The target was a PTS EIIA type-2 domain-containing protein from Staphylococcus.

Target sequence: MKKIINDYATNKLTLAEVTEELVELLESNGVLKENNTFIKDVHSRSEQGDLEIYPAVYLPHLKQSYINTSQIIVITRSTDIAIQHKQHFELIIFVVVAMDVSEEAQTYIRNFIKSLADEAYIQKLITKGAM

Starting nanobody, numbered sequentially along the chain: QVQLQESGGGLVQAGGSLRLSCAASGSIDDDYLMGWYRQAPGKEREFVAGIIFEVLTLYADSVKGRFTISRDNDTVYLQMNSLKPEDTAVYYCAAGLDIDILDERYIRYWGQGTQVTVSS

Co-folded model of the target and the binder:
């Protein structure tokens, strides 16, 4: 049974730092091909529009040929270090989609994204992750 | 096939408001991501606002707090308040089946554009 949603706790403070940390993990797990443009593409998306769906909650989402496996990665903070709200995320949800995504996986991802409209669910993700 | 038809553009004084509408021909289900892009003369087309699956809204930093996107079935709206001369552009309605409304490469359908001109 293929697991689409995964939790990841980090001590990084920014989307850019988390993206750098995450790319190595996703390459080693075969989710991304090596020599991809993941860091560049996430940066470009943030410049094209606001990825923030709630205060300090980000939804970087992309569909690219270097993605082997569609995944939702729920990024939470591993510590409660809060300096300034604007400089720190509370939650980052990466949605990476393969070009050949199955209809089943696409439906799962769509339903998950729809559930993010529930602010109580967002708070649960911040405190407990997706599990 | 989906065809998108914008309306509501025009000339307005700075500080004014306009409401753009985009009607989709045929049935467009809730799986389509819809949004607005704009292009000022001599500039690249840029993302303005998007609505993901009827519920999640995203805004470019330059319009956040002034513009509101909404969707009612097959029609998407852009309420534009506190307009500035720099908002002058052709505004395009956009729709795509993939989850990435921010990536123009995955926009499947574009409207013809409606001109918004904000005079100082």
């Amino acid at each position: 049974m293929k697991k689409i949603i995964n939790d990841y706790a980090t001590n990084k403070l920014t989307l850019a730092e988390v993206t750098e940390e995450l790319v190595e993990l996703l390459e080693s797990n075969g989710v991304l091909k090596e020599n991809n443009t993941f860091i560049k593409d996430v940066h470009s998306r943030s410049e094209q529009g606001d990825l923030e769906i709630y205060p300090a909650v980000y939804l970087p989402h992309l569909k690219q040929s270097y993605i082997n496996t569609s995944q939702i990665i729920v990024i939470t903070r591993s510590t409660d270090i809060a300096i300034q709200h604007k400089q720190h995320f509370e939650l980052i949800i990466f949605v990476v989609v393969a070009m050949d995504v199955s209809e089943e996986a696409q439906t799962y991802i769509r339903n998950f994204i729809k559930s993010l409209a529930d602010e109580a669910y967002i708070q649960k993700l911040i405190t407990k992750g997706a599990m | 096939q989906v065809q998108l038809q914008e309306s509501g553009g025009g000339l307005v004084q700075a500080g004014g408001s306009l409401r753009l509408s985009c009607a989709a021909s045929g049935s467009i289900d809730d799986d389509y991501l819809m949004g607005w892009y704009r292009q000022a003369p001599g500039k690249e087309r840029e993302f303005v606002a998007g609505i993901i699956f009827e519920v999640l809204t995203l805004y470019a930093d330059s319009v956040k707090g002034r513009f509101t996107i909404s969707r009612d079935n097959d029609t998407v709206y852009l309420q534009m308040n506190s307009l500035k001369p720099e908002d002058t552009a052709v505004y395009y309605c956009a729709a795509g089946l993939d989850i990435d409304i921010l990536d123009e490469r995955y926009i499947r359908y574009w409207g013809q554009g409606t001109q918004v001109t904000v005079s100082s």

All structures and effects on binding described here were computed, not measured.

Round 1 combined Phe53Leu, Asp103Glu and Tyr106Lys, and was predicted to weaken binding. In the starting nanobody, Phe53 of CDR2 lay against the target's Arg110, Ile113 and Lys114. In CDR3, Asp103 formed a salt bridge with target Arg45, while Tyr106 rested on target Lys63 and hydrogen-bonded to its backbone. The variant could not be placed reliably, but losing aromatic surface and bringing lysine near lysine were plausible costs.

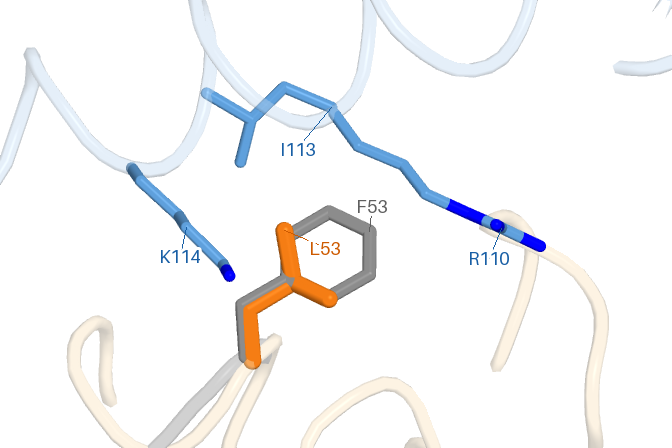
Phe53Leu beside target Arg110, Ile113 and Lys114, with the old side chain gray, the new one orange and target residues blue. Only one of the repeated predictions is pictured each time, with dashes for its possible hydrogen bonds; some don't hold up in repeat predictions, and the text doesn't count them.

Round 2 introduced Asp31Asn and Asp98Glu, and the predicted effect was negative. Asp31 in CDR1 had only grazed the target's Arg110 and Lys114, whereas Asp98 in CDR3 paired with target Lys63. One substitution removed a charge and the other lengthened an acidic side chain. With no dependable model of the complex, the old contacts offered no clear explanation.

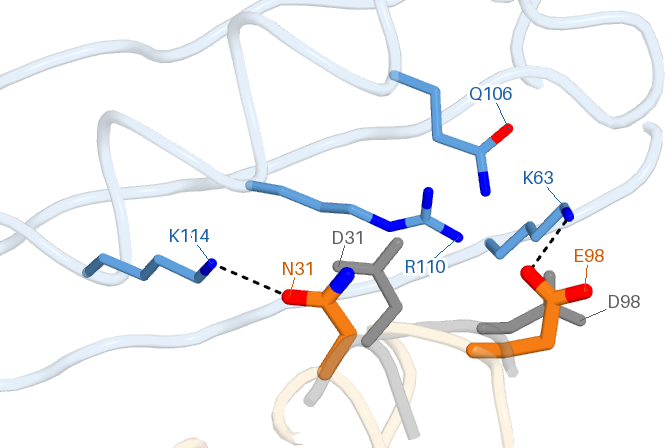
Asp98Glu and Asp31Asn with target Lys63, Gln106, Arg110 and Lys114.

The calculation disfavored Leu58Phe with Arg105Leu in round 3. Leu58 of CDR2 had touched the target's Leu51, and Arg105 of CDR3 sat near the similarly charged target Arg45. Removing that repulsion might have helped, yet the variant's placement was uncertain. The bulkier ring may have fitted poorly, or the exposed loop may have been ill suited to leucine.

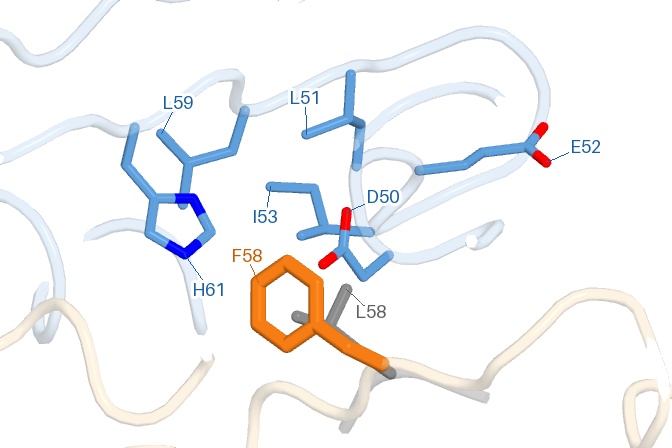
Leu58Phe near target Asp50, Leu51, Glu52, Ile53 and His61.

In round 4, Leu56Arg, Asp98Asn and Arg105Thr were predicted to be severely damaging. Leu56 in CDR2 had nestled against the target's Leu116 and Ala117, a nonpolar surface with little to offer a charge. Asparagine at 98 could not maintain the salt bridge to target Lys63. No trustworthy arrangement emerged, and these likely costs could not be separated from the change at 105.

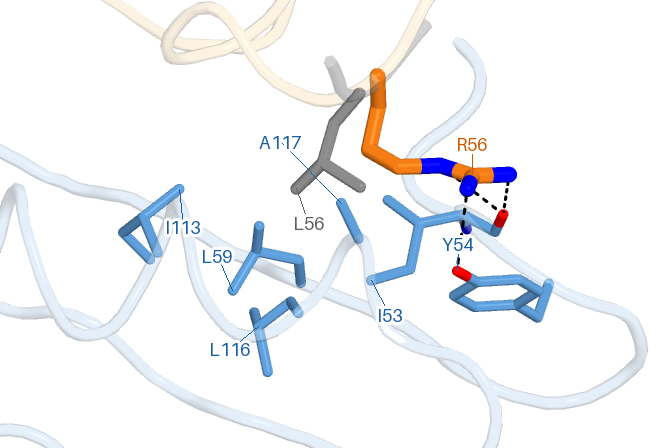
Leu56Arg among target Ile53, Tyr54, Leu59, Ile113, Leu116 and Ala117.

Round 5 tried Leu56Ser and Arg105Phe, which were predicted to weaken binding. Small, polar serine probably could not cover the target's Leu116 and Ala117 as leucine had. Phenylalanine removed the positive charge near target Arg45, but the resulting complex was too uncertain to show any compensation.

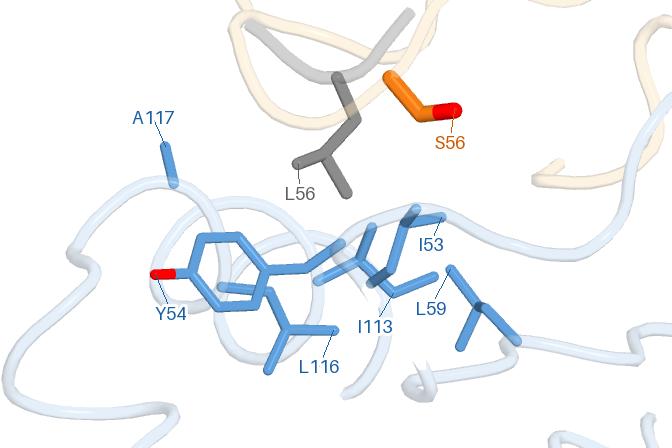
Leu56Ser with target Ile53, Tyr54, Leu59, Ile113, Leu116 and Ala117.

For Leu102Trp and Asp103Glu in round 6, the predicted effect was strongly negative. Leu102 of CDR3 had lightly brushed the target's Arg45, Gln48, Leu51 and His61. Although no binding mode was established, tryptophan may have crowded this space, and the longer acid at 103 may have disturbed the salt bridge to target Arg45.

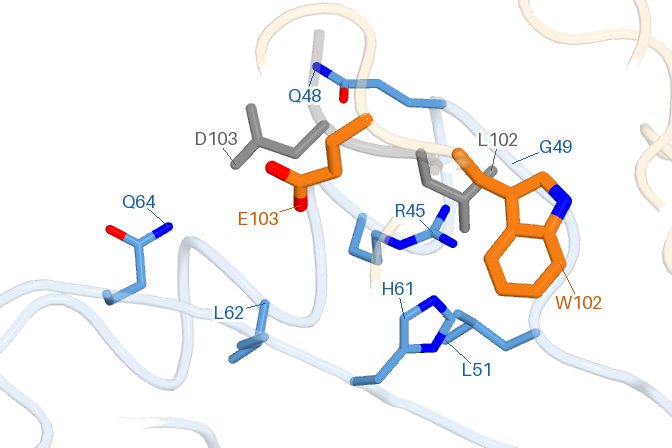
Leu102Trp and Asp103Glu near target Arg45, Gln48, Leu51 and His61.

Round 7 brought together Asp31Glu, Phe53Val and Asp100Ser, a set disfavored by the calculation. Asp100 in CDR3 had formed a salt bridge with the target's Arg45 and leaned on its His61. Serine gave up that charge, valine offered less surface to target Ile113, and glutamate extended a peripheral acid. Any of these could have contributed to the poorly defined complex.

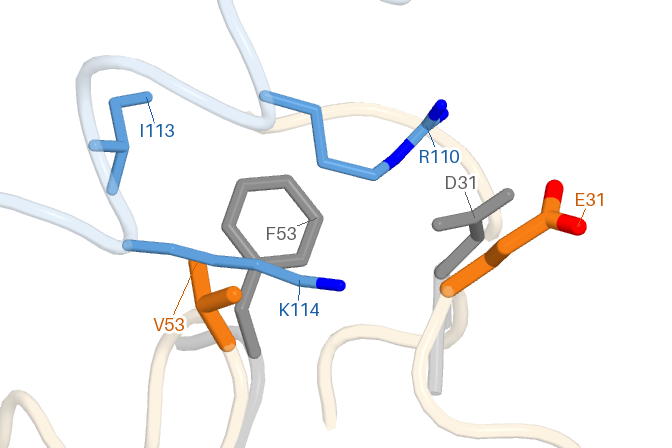
Phe53Val and Asp31Glu beside target Arg110, Ile113 and Lys114.

Phe53Gln, Ile99Ser and Arg105Thr, in round 8, were predicted to weaken binding greatly. Ile99 of CDR3 had made hydrophobic contact with the target's Val97 and Ile113, and Phe53 also touched that isoleucine. The model found no convincing fit, plausibly because two residues covering the same nonpolar patch became polar at once. The role of Thr105 remained unknown.

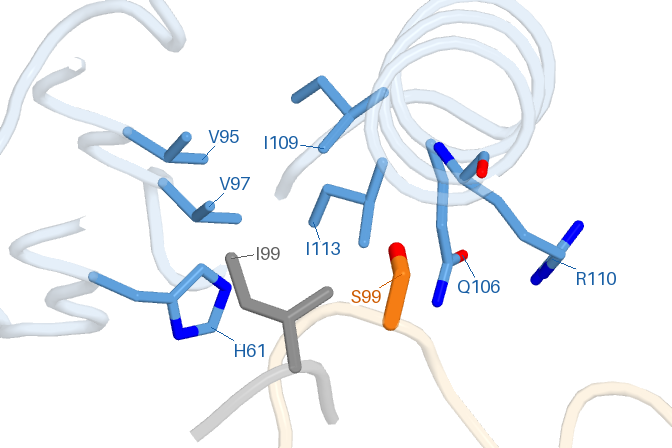
Ile99Ser among target His61, Val95, Val97, Arg110 and Ile113.

Round 9 paired Phe53Asp with Leu102Gln and was predicted to be highly damaging. An acid near the target's Arg110 and Lys114 might seem attractive, but their long hydrocarbon stems, together with target Ile113, can also support a ring. Aspartate probably sacrificed that packing, while glutamine made position 102 more polar. The variant had no well-defined position on the target.

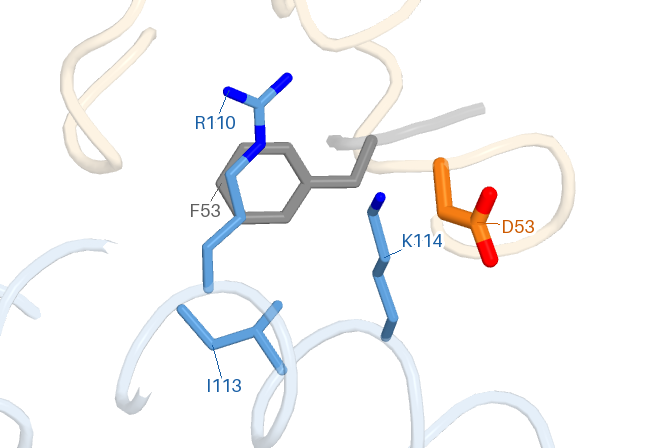
Phe53Asp facing target Arg110, Ile113 and Lys114.

The predicted effect of Asp100Glu, Leu102Val and Tyr106Arg in round 10 was negative. These CDR3 substitutions lengthened an acid paired with the target's Arg45, shortened a lightly contacting side chain, and replaced the ring on target Lys63 with a positive charge. Altered spacing or repulsion was a possible cause, though the new contacts could not be determined.

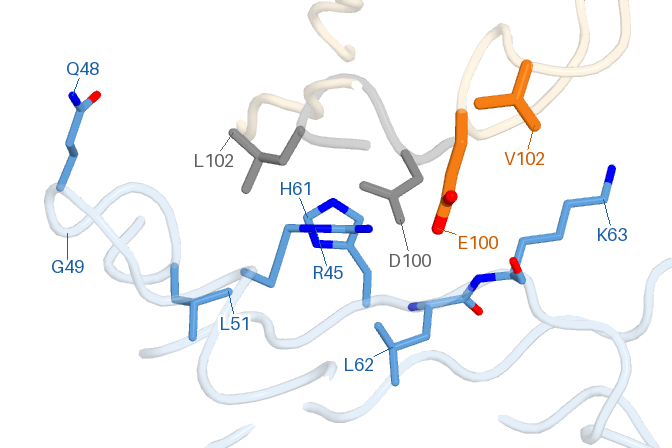
Asp100Glu and Leu102Val near target Arg45, Gln48, His61 and Lys63.

In round 11, the calculation strongly disfavored Asp31Glu, Leu58Asn and Tyr59Lys. Asparagine put a polar group where leucine had met the target's Leu51. Tyr59 in CDR2 had shared a main-chain hydrogen bond with target Asp50, which lysine could in principle retain. The variant's orientation was unresolved, leaving the share of each substitution, including the longer acid at 31, unclear.

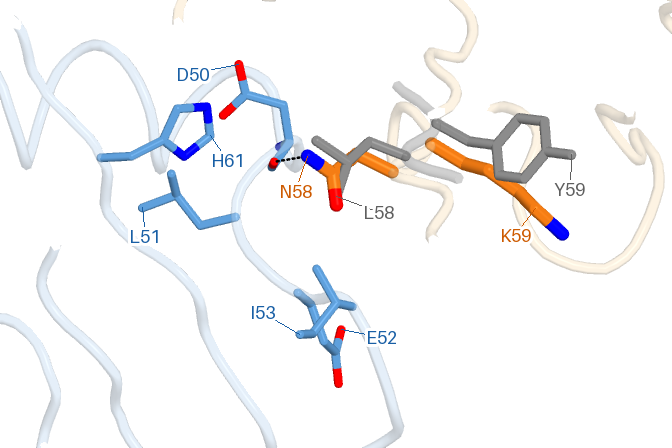
Leu58Asn and Tyr59Lys near target Asp50, Leu51, Glu52, Ile53 and His61.

Round 12 tested Tyr59Gln and Arg105Tyr, which were predicted to be damaging. Neither obviously removed a favorable contact, since the bond from residue 59 to target Asp50 used the backbone and Arg105 lay near a like charge. No reliable complex was obtained, and the contacts did not explain the loss. The starting nanobody remained the incumbent.

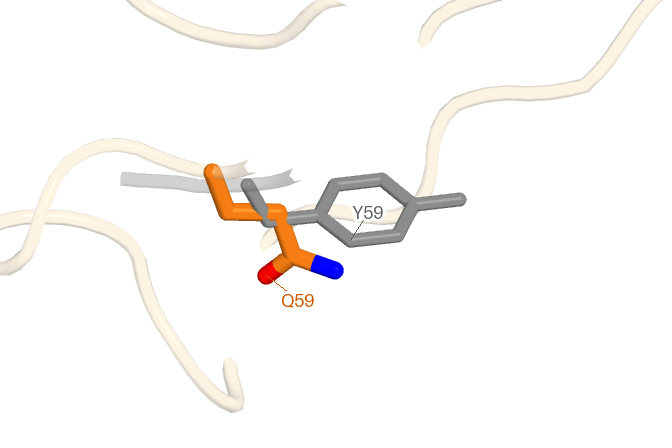
Tyr59Gln, with no target residue close enough to be drawn.

Round 13 combined Phe53Tyr, Leu58Ile and Asp98Glu, and was predicted to be advantageous. Tyr53 preserved the ring's contacts with the target's Arg110, Ile113 and Lys114. Glu98 kept the salt bridge to target Lys63 and also packed against it, perhaps through its extra methylene. Ile58 left target Leu51 and only skimmed Gly49, Asp50 and His61.

Nearby, the binder's Asp100 exchanged contact with target His61 for packing on Leu62 and a hydrogen bond to the Lys63 backbone. Binder Ile99 now reached that histidine, while Leu97 lost its backbone hydrogen bond to target Arg110. The gain may have reflected this resettling of CDR3, but no single substitution could be credited. All three were carried into the new incumbent.

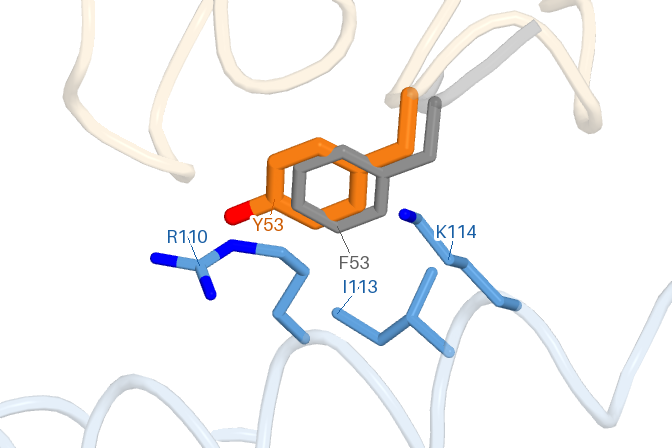
Phe53Tyr against target Arg110, Ile113 and Lys114.

Round 14 added Asp31Asn and Leu56Ile, which were predicted to strengthen binding greatly. In the incumbent, Asp31 had come to form a salt bridge with the target's Arg110. Asn31 replaced this with a hydrogen bond and kept the packing. Ile56 retained target Leu116 and also reached target Ile53, suggesting that its branched shape suited this hydrophobic patch.

Elsewhere, binder Ile52 gained contact with target His61, and framework Lys64 traded its salt bridge with target Glu52 for a hydrogen bond to that residue's backbone. Binder Arg105 again approached target Arg45. Both substitutions were kept. The new incumbent thus contained Asn31 and Glu98, the pair disfavored in round 2, suggesting that their effects depended on the surrounding residues.

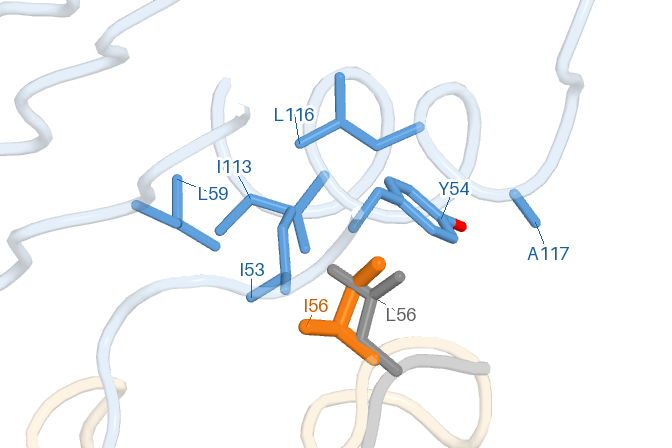
Leu56Ile among target Ile53, Tyr54, Leu59, Ile113, Leu116 and Ala117.

In round 15, Tyr53Ser and Asp100Ser had a strongly negative predicted effect. Serine at 53 removed the ring lying on the target's Arg110, Ile113 and Lys114, while serine at 100 removed a charge paired with target Arg45. The variant could not be positioned with confidence, plausibly because both loops lost support. The incumbent was retained.

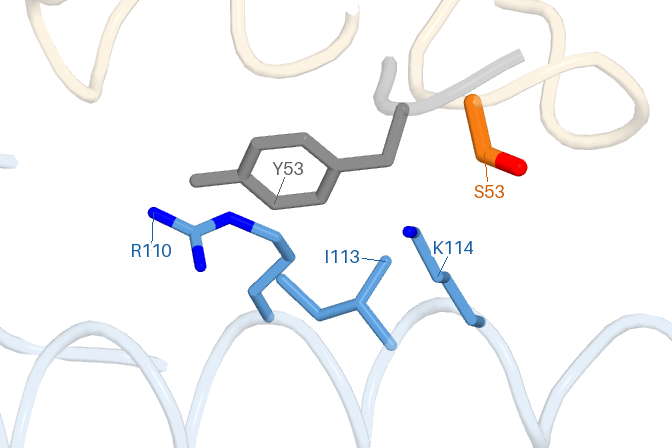
Tyr53Ser, with the variant overlaid on the incumbent's pose, beside target Arg110, Ile113 and Lys114.

The best design was that of round 14, carrying Asp31Asn, Phe53Tyr, Leu56Ile, Leu58Ile and Asp98Glu. It was predicted to bind far better than the starting nanobody, although its modelled interface was only moderately certain.

Final sequence: QVQLQESGGGLVQAGGSLRLSCAASGSIDDNYLMGWYRQAPGKEREFVAGIIYEVITIYADSVKGRFTISRDNDTVYLQMNSLKPEDTAVYYCAAGLEIDILDERYIRYWGQGTQVTVSS

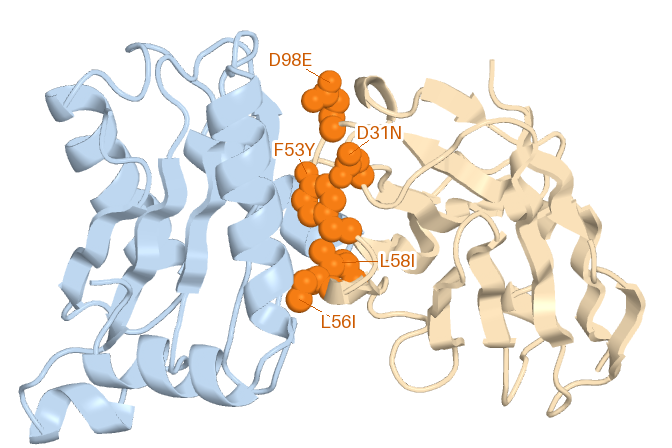
The whole final complex, with the target pale blue, the binder pale orange and side chains that differ from the start as orange spheres.

The predictions favored a binder that covered the target's nonpolar patches and met its basic residues with acids. This meant an aromatic ring at binder position 53, against target Arg110, Ile113 and Lys114, and branched hydrophobic residues at 56, against target Ile53 and Leu116, and at 99, against target His61 and Ile113. Glu98 suited target Lys63, and aspartates at 100 and 103 suited target Arg45. In the best design, binder Asn31 hydrogen-bonded to target Arg110, Tyr106 lay on target Lys63, and the Tyr59 backbone and Lys64 engaged target Asp50. Medium-sized aliphatic residues were favored at 58 and 102.

The calculations argued against losing the ring at 53, placing polar residues at 56, 58 or 99, neutralizing the acids at 98 or 100, and putting a positive charge at 106. No variant replacing Arg105 was favored, despite its nearness to a like charge. Because substitutions were always tested in groups, these preferences remained inferences, with the best support for modest changes in shape and polarity that preserved the aromatic and hydrophobic packing.